# Nanobody edits against a Flavobacteriaceae FCP1 homology domain

This site on the FCP1 homology domain-containing protein from Flavobacteriaceae sets exposed strand backbone beside nonpolar helical side chains and charges of both signs. A binder has to cover the nonpolar surface while compensating polar groups for the water they lose. All structures and outcomes described here were computed, and none was measured.

Target sequence: MHKTVQNIILGRNKLCLLDLDHTLIYGSYAPTEKTELLFEHSQYLKVYKRPFVEEFIDFLNHFYTHIIVYTTAKKDYANRICNDLGIHALKILTRQDCKQKNNTYYKMFKSEWAKTYNSIHIVDDSPNVWLDTEYYDKQITFVVPKEFRGEADDMELLKLKELIKNIQILSKKVRLHSLLLHGIIP

Starting nanobody: QVQLVESGGGLVQAGDSLRLSCAASGRTISDYNMAWFRQAPGKEREFVAAIIAYRDRTYYADSVRGRFTISKDNAKNTVNLRMNSLKSEDTAIYYCAARDGSIITLRFRASDYLYWGQGTQVTVSS

Predicted complex (target, then binder):
């Protein structure tokens, strides 16, 4: 059996579309000492990492076939965050890859992703900024953490890790059961 | 853990309206994607309507669109289903269901919901 066909049947060809700000990190111009500093971008802008972010990124790097980072942040800022957090991204899409409408940057879902991956998870605290997703509702699941604002007692990434695992387990069990029933009975 | 209890079922005539309520306890409904499913005798449980945590967006099965309305009352921690123009084929046990509000998908399959009420019977006579 071809690996591609087996991966489609078992749901193993998975894409993560991953946000940065308010999902994994918090950039603040105000002084805050609530959670661990990732780096100082400038004397006025400090970047804080969300609790458990390293465990979460390790999980994402192993769970998905590919990770594409898609952020409204500027390129150098996004590249620094991805490097410091150890995100194994296939591609990093940044502000220049967004569509600006009024005062909001929108993220454009690409049809080639739906052609390549049978399961697509969008990990983003702001699902409303994603355009062109409605046509692919059978393949897309939004994973929506609460907005991170530097809280040291935030447990959201541990919750998301377990939720993602449960979606995969439930979908794999149902899909595999259907295939086995077909082969078992007739 | 969220606990769900449905109420408001009963016997009505075709063309009547009925309002179902789902009381949630243990957690606020604002953290959950809420849905109504129904199961007629001898049939599989089927999706009826959903209201998701994200901006309270609503979704309906084609068989009920335009007749049923899902809504929520955050003050009472309830989800409601107003059913107008009832038909005999609406006869079923109606179930309230919940899943974590952080997971948003437009695939409304019963197997994706973790928390269920015990159900309330709706019977529509001709």
């Amino acid at each position: 059996m071809h690996k591609t066909v087996q991966n489609i049947i078992l749901g193993r060809n998975k894409l993560c579309l991953l946000d940065l700000d308010h999902t994994l990190i918090y950039g603040s111009y105000a002084p805050t000492e609530k959670t661990e500093l990732l780096f100082e971008h400038s004397q006025y802008l400090k970047v804080y990492k969300r609790p458990f972010v390293e465990e979460f990124i390790d999980f994402l790097n192993h769970f998905y076939t590919h990770i594409i980072v898609y952020t409204t942040a500027k390129k150098d800022y996004a590249n620094r965050i991805c490097n410091d957090l150890g995100i194994h991204a296939l591609k990093i899409l940044t502000r220049q890859d967004c569509k600006q409408k009024n005062n909001t940057y929108y993220k454009m879902f690409k049809s080639e992703w739906a052609k390549t991956y049978n399961s697509i998870h969008i990990v983003d605290d702001s699902p409303n900024v994603w355009l062109d997703t409605e046509y692919y509702d059978k393949q897309i699941t939004f994973v929506v953490p609460k907005e991170f604002r530097g809280e040291a007692d935030d447990m959201e990434l541990l919750k998301l890790k377990e939720l993602i695992k449960n979606i995969q387990i439930l979908s794999k069990k149902v899909r595999l059961h259907s295939l086995l029933l077909h082969g078992i009975i007739p | 853990q969220v606990q769900l209890v449905e109420s408001g079922g009963g016997l009505v005539q075709a063309g009547d309206s009925l309002r179902l309520s789902c009381a949630a306890s243990g957690r606020t409904i604002s953290d959950y994607n809420m849905a109504w499913f129904r199961q007629a005798p001898g049939k599989e449980r089927e999706f009826v309507a959903a209201i998701i945590a994200y901006r309270d967006r609503t979704y309906y099965a084609d068989s009920v669109r335009g007749r049923f309305t899902i809504s929520k009352d955050n003050a009472k921690n309830t989800v409601n289903l107003r059913m107008n123009s009832l038909k005999s084929e609406d006869t079923a046990i109606y179930y309230c269901a919940a899943r974590d509000g952080s997971i948003i998908t437009l695939r409304f399959r019963a197997s994706d919901y973790l928390y269920w009420g015990q159900g309330t019977q709706v019977t529509v006579s001709s």

Numbering runs sequentially along each chain rather than by an antibody scheme, and all edits were to the binder. At the start, CDR3 supplied most of the interface, with binder Ser102 and Ile104 pairing backbone to backbone with target Val144 and Phe142. Each variant was built on the current lead, the best design so far, and compared with it.

## S102T + I103L

The predicted effect of S102T + I103L was strongly negative. In CDR3, Ser102 had hydrogen-bonded to target Val144 and Lys159, while Ile103 lay against target Val143, Leu163 and Ile167. The variant could not be placed reliably. Adding a branch at 102 or moving one at 103 may have spoiled a close fit.

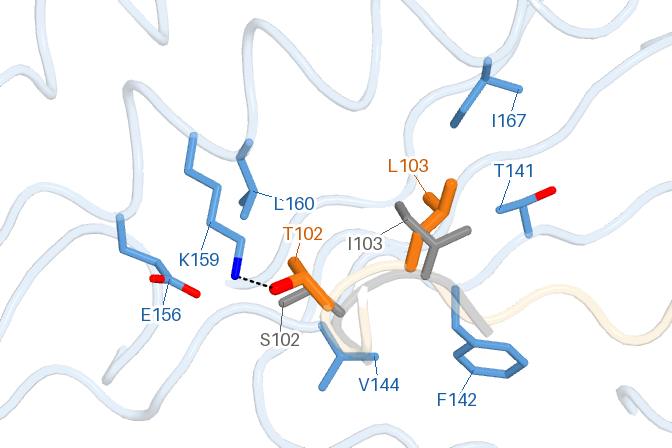
S102T + I103L near target Phe142, Val144, Lys159 and Ile167, with old side chains gray, new ones orange and target residues blue. Only one of the repeated predictions is pictured each time, with dashes for its possible hydrogen bonds; only those that persist from model to model count as bonds in the text.

## D31K + D112Y

D31K + D112Y had a large negative predicted effect. Asp31 in CDR1 had only grazed target Lys146, and Asp112 in CDR3 had no lasting partner, yet the variant's binding mode was uncertain. Lysine at 31 might repel Lys146, but such sparse contacts explain little.

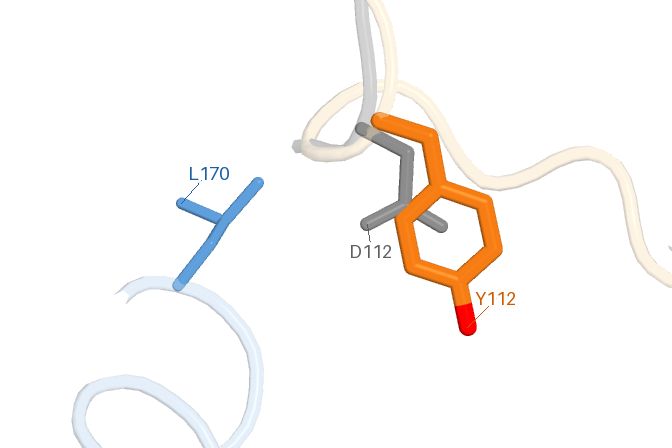
D112Y beside target Leu170, with the variant overlaid on the earlier design's pose.

## I52P

For I52P, the predicted effect was negative. Ile52 in CDR2 had no persistent target contact, and the variant lacked a dependable placement. Proline restricts the backbone and removes an amide hydrogen, so it may have distorted the loop carrying binder Tyr54.

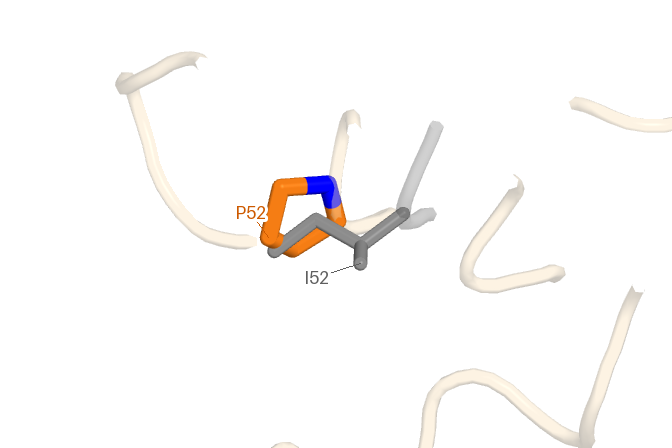
I52P, with no target residue close enough to be drawn.

## I104T + R107M

I104T + R107M gave a strongly negative predicted effect. Besides its backbone pairing, Ile104 had covered target Val144. Arg107, also in CDR3, had hydrogen-bonded to target Thr141 and the backbone of Asp137, Lys138 and Ile140. Threonine offers less nonpolar surface and methionine lacks arginine's side-chain donors, so either could account for the variant's uncertain placement.

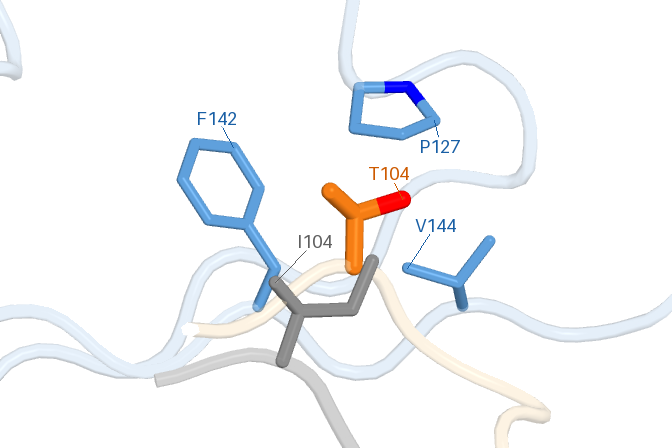
I104T near target Pro127, Phe142 and Val144, overlaid on the earlier design's pose.

## Y54L + S102Y

With Y54L + S102Y, the predicted effect was negative. Tyr54 in CDR2 had rested against target Pro127 and Asn128 and hydrogen-bonded to the latter, which a leucine side chain cannot do. Tyrosine at 102 also put a rigid ring in place of a small hydroxyl. No clear binding mode emerged, and either edit could have been responsible.

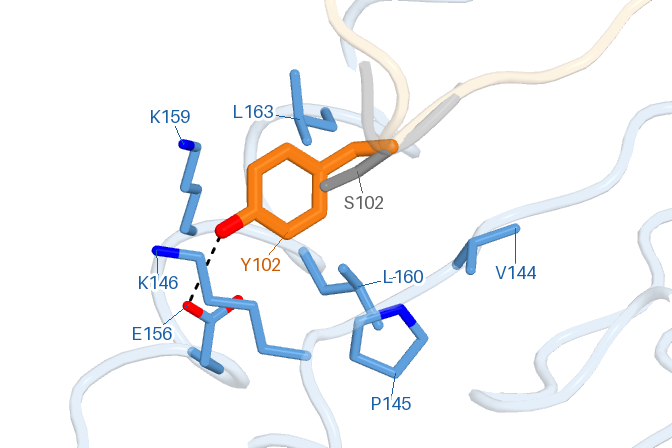
S102Y near target Val144, Glu156, Lys159 and Leu163.

## L106E

L106E alone produced a large negative predicted effect. Leu106 in CDR3 had leaned on target Asp137, and the glutamate variant could not be positioned with confidence. Repulsion between neighboring carboxylates was a likely cause.

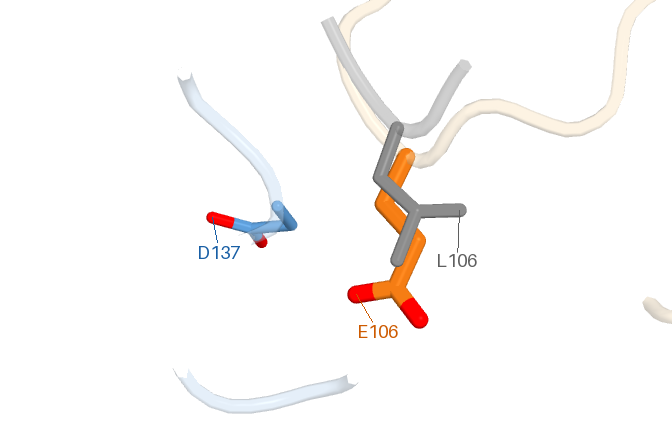
L106E beside target Asp137, overlaid on the earlier design's pose.

## S102R

The predicted effect of S102R was positive, and this variant became the current lead. Arg102 kept the backbone pairing with target Val144, lay along Val144, Glu156 and Leu163, and formed a salt bridge with Glu156. Serine's hydrogen bond to target Lys159 gave way to a close approach of like charges, and binder Asp100 lost its salt bridge to that lysine. Arginine's reach and added contact surface apparently outweighed these costs.

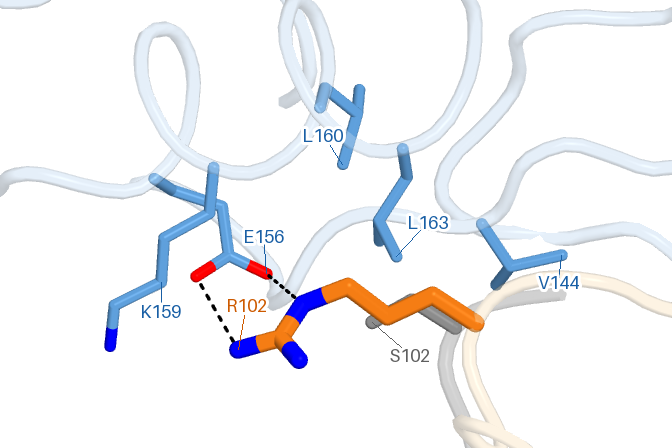
S102R near target Val144, Glu156, Lys159 and Leu163.

## L106R + S111E

Together, L106R + S111E had a positive predicted effect, and both were carried forward. Arg106 contacted target Asp137 as leucine had, and Glu111 in CDR3, like serine, only brushed target Leu170 and Val174. Elsewhere, binder Ile103 gained contact with target Thr141 and binder Ile104 with Pro127 and Phe142, while binder Tyr54 stopped resting against Asn128. The loop may have settled differently, but neither edit could be credited individually.

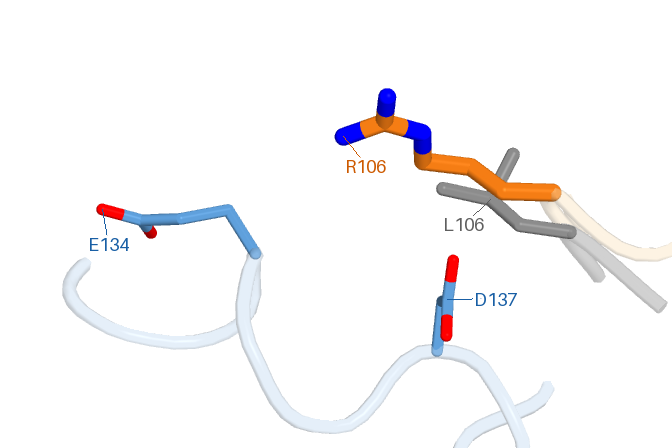
L106R near target Glu134 and Asp137.

## D100Y + R102E

D100Y + R102E was strongly negative in predicted effect. Tyrosine added bulk where Asp100 in CDR3 had met target Leu163, and glutamate reversed the charge facing target Glu156. The variant's placement was unresolved, plausibly through crowding or repulsion, even though target Lys146 and Lys159 offered positive charge nearby.

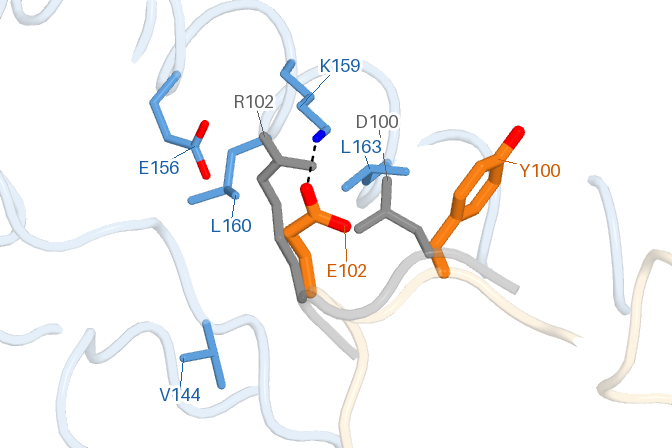
D100Y + R102E near target Val144, Glu156, Lys159 and Leu163.

## D100V + R102V

A large negative predicted effect followed D100V + R102V. Valine might seem suited to target Leu163, which both original residues touched, but it has neither arginine's reach nor its charge for Glu156. No trustworthy binding mode was found, and the change at 100 may also have contributed.

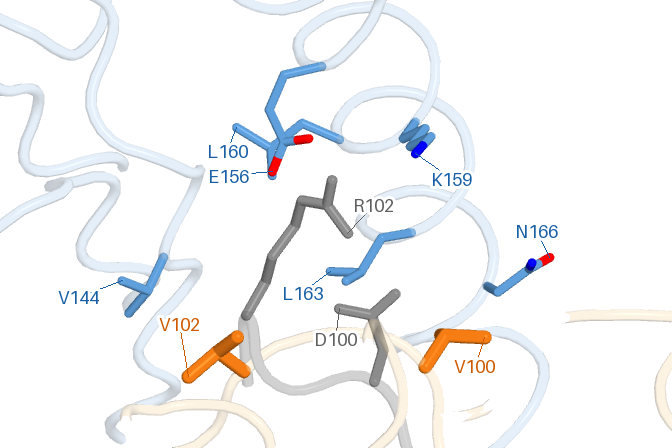
D100V + R102V near target Val144, Glu156, Leu163 and Asn166.

## T105A + D112E

For T105A + D112E, the predicted effect was positive, and both edits joined the current lead. Before and after, these CDR3 positions made only glancing contact, 105 with target Ile140 and 112 with target Leu170. Binder Glu111 now rested against target Val174, Arg102 was no longer close to target Lys146, and Arg107 lost its hydrogen bond to the target Lys138 backbone. An indirect adjustment of the loop was plausible, though the contacts did not establish a cause.

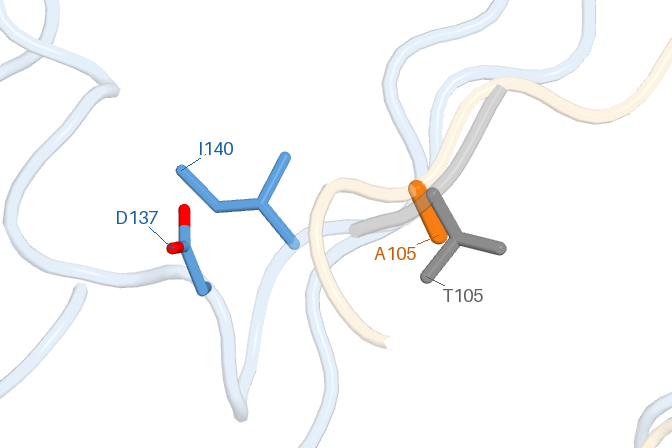
T105A near target Asp137 and Ile140.

## I29V

I29V was essentially neutral in predicted effect and was not retained. Neither residue at this CDR1 position engaged the target consistently, so removing a methyl group probably mattered little.

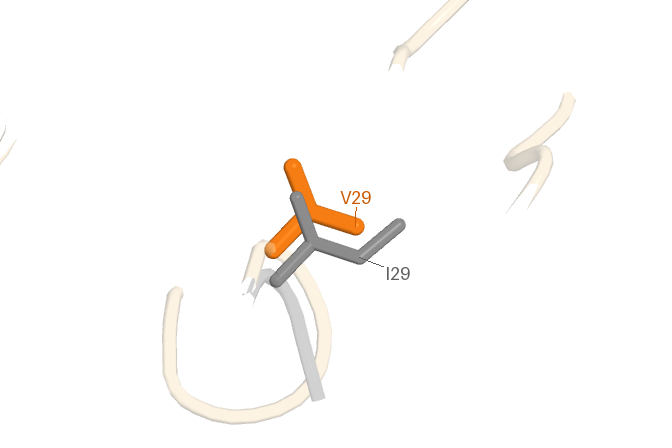
I29V, with no target residue close enough to be drawn.

## R106L

R106L, a return to the starting residue, had a positive predicted effect and was kept. In the current lead, Arg106 had a salt bridge with target Asp137, whereas leucine simply lay against it. Binder Tyr54 regained close contact and a hydrogen bond with target Asn128. Meanwhile, Ile104 lost its added contacts with target Pro127 and Phe142, and Arg102 exchanged contact with target Lys159 for proximity to Lys146.

The salt bridge may have barely repaid the cost of shedding water. The result also suggested that S111E had driven the earlier paired gain, although the background had since changed.

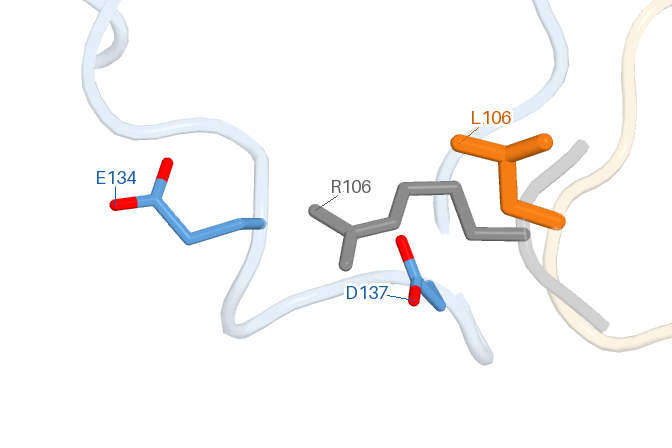
R106L near target Glu134 and Asp137.

## R55G + R102F

The predicted effect of R55G + R102F was large and negative. Arg55 in CDR2 had only skimmed target Asn128, though glycine could have loosened that loop. Phenylalanine kept bulk at 102 but could not form the salt bridge to target Glu156. Either change might have left the variant's placement in doubt.

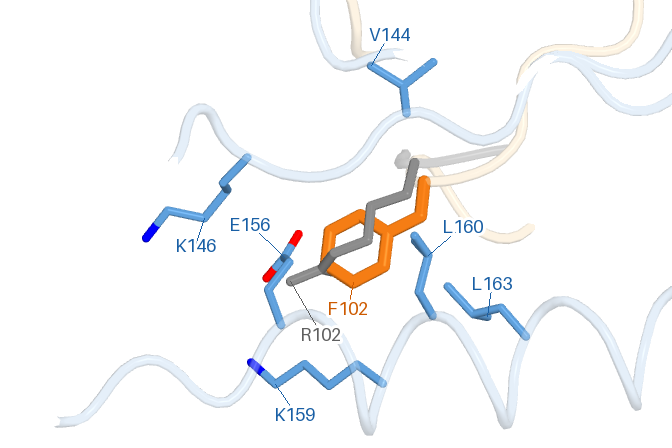
R102F near target Val144, Glu156, Lys159 and Leu163.

## R102Y + R107K

R102Y + R107K yielded a strongly negative predicted effect. Tyrosine removed the charge paired with target Glu156. Lysine kept the charge at 107 but lacked the broad guanidinium group suited to bonding with target Thr141 and the Asp137 and Ile140 backbone. The binding mode was again unclear, and the two losses could not be separated.

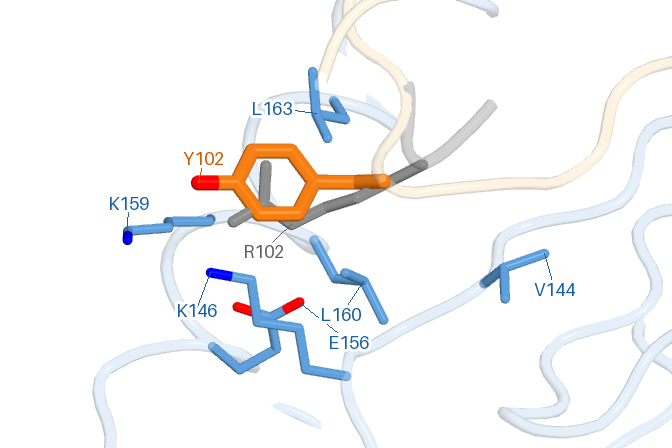
R102Y near target Val144, Glu156, Lys159 and Leu163, overlaid on the earlier design's pose.

## The resulting design

The best design overall carried S102R + T105A + S111E + D112E. Relative to the start, the predicted effect was strongly positive, and the interface was modelled with confidence.

Final sequence: QVQLVESGGGLVQAGDSLRLSCAASGRTISDYNMAWFRQAPGKEREFVAAIIAYRDRTYYADSVRGRFTISKDNAKNTVNLRMNSLKSEDTAIYYCAARDGRIIALRFRAEEYLYWGQGTQVTVSS

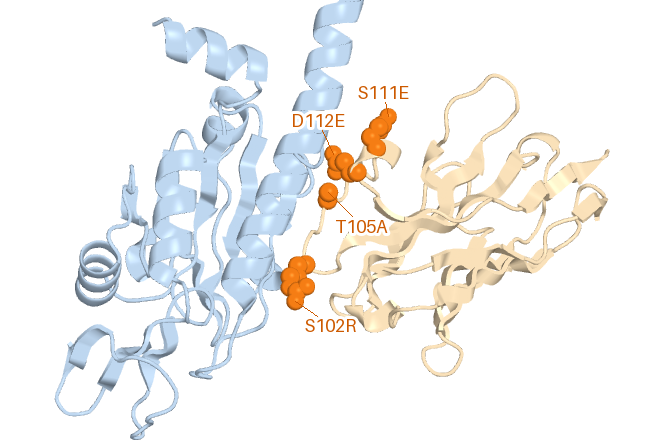
The whole final complex, with the target pale blue, the binder pale orange and side chains that differ from the start as orange spheres.

## What this target wants from a binder

The predictions favored a CDR3 whose backbone at 102 and 104 paired with target Val144 and Phe142. Position 102 did best with arginine, long and positive enough to reach target Glu156. Nonpolar Ile103 covered target Val143, Leu163 and Ile167, Ile104 covered Val144, and Arg107 supplied hydrogen bonds around target Asp137 to Thr141. Beside Asp137, leucine at 106 outperformed both charged residues tried. Binder Tyr54 at target Pro127 and Asn128, Asp100 at Leu163 and Glu111 at Val174 completed the interface.

The predictions argued most directly against glutamate at 106 and proline at 52. Variants with aromatic, branched or acidic residues at 102, or with replacements at 54, 100, 103, 104 or 107, also fared worse, but each carried a second edit, so those cautions are less certain.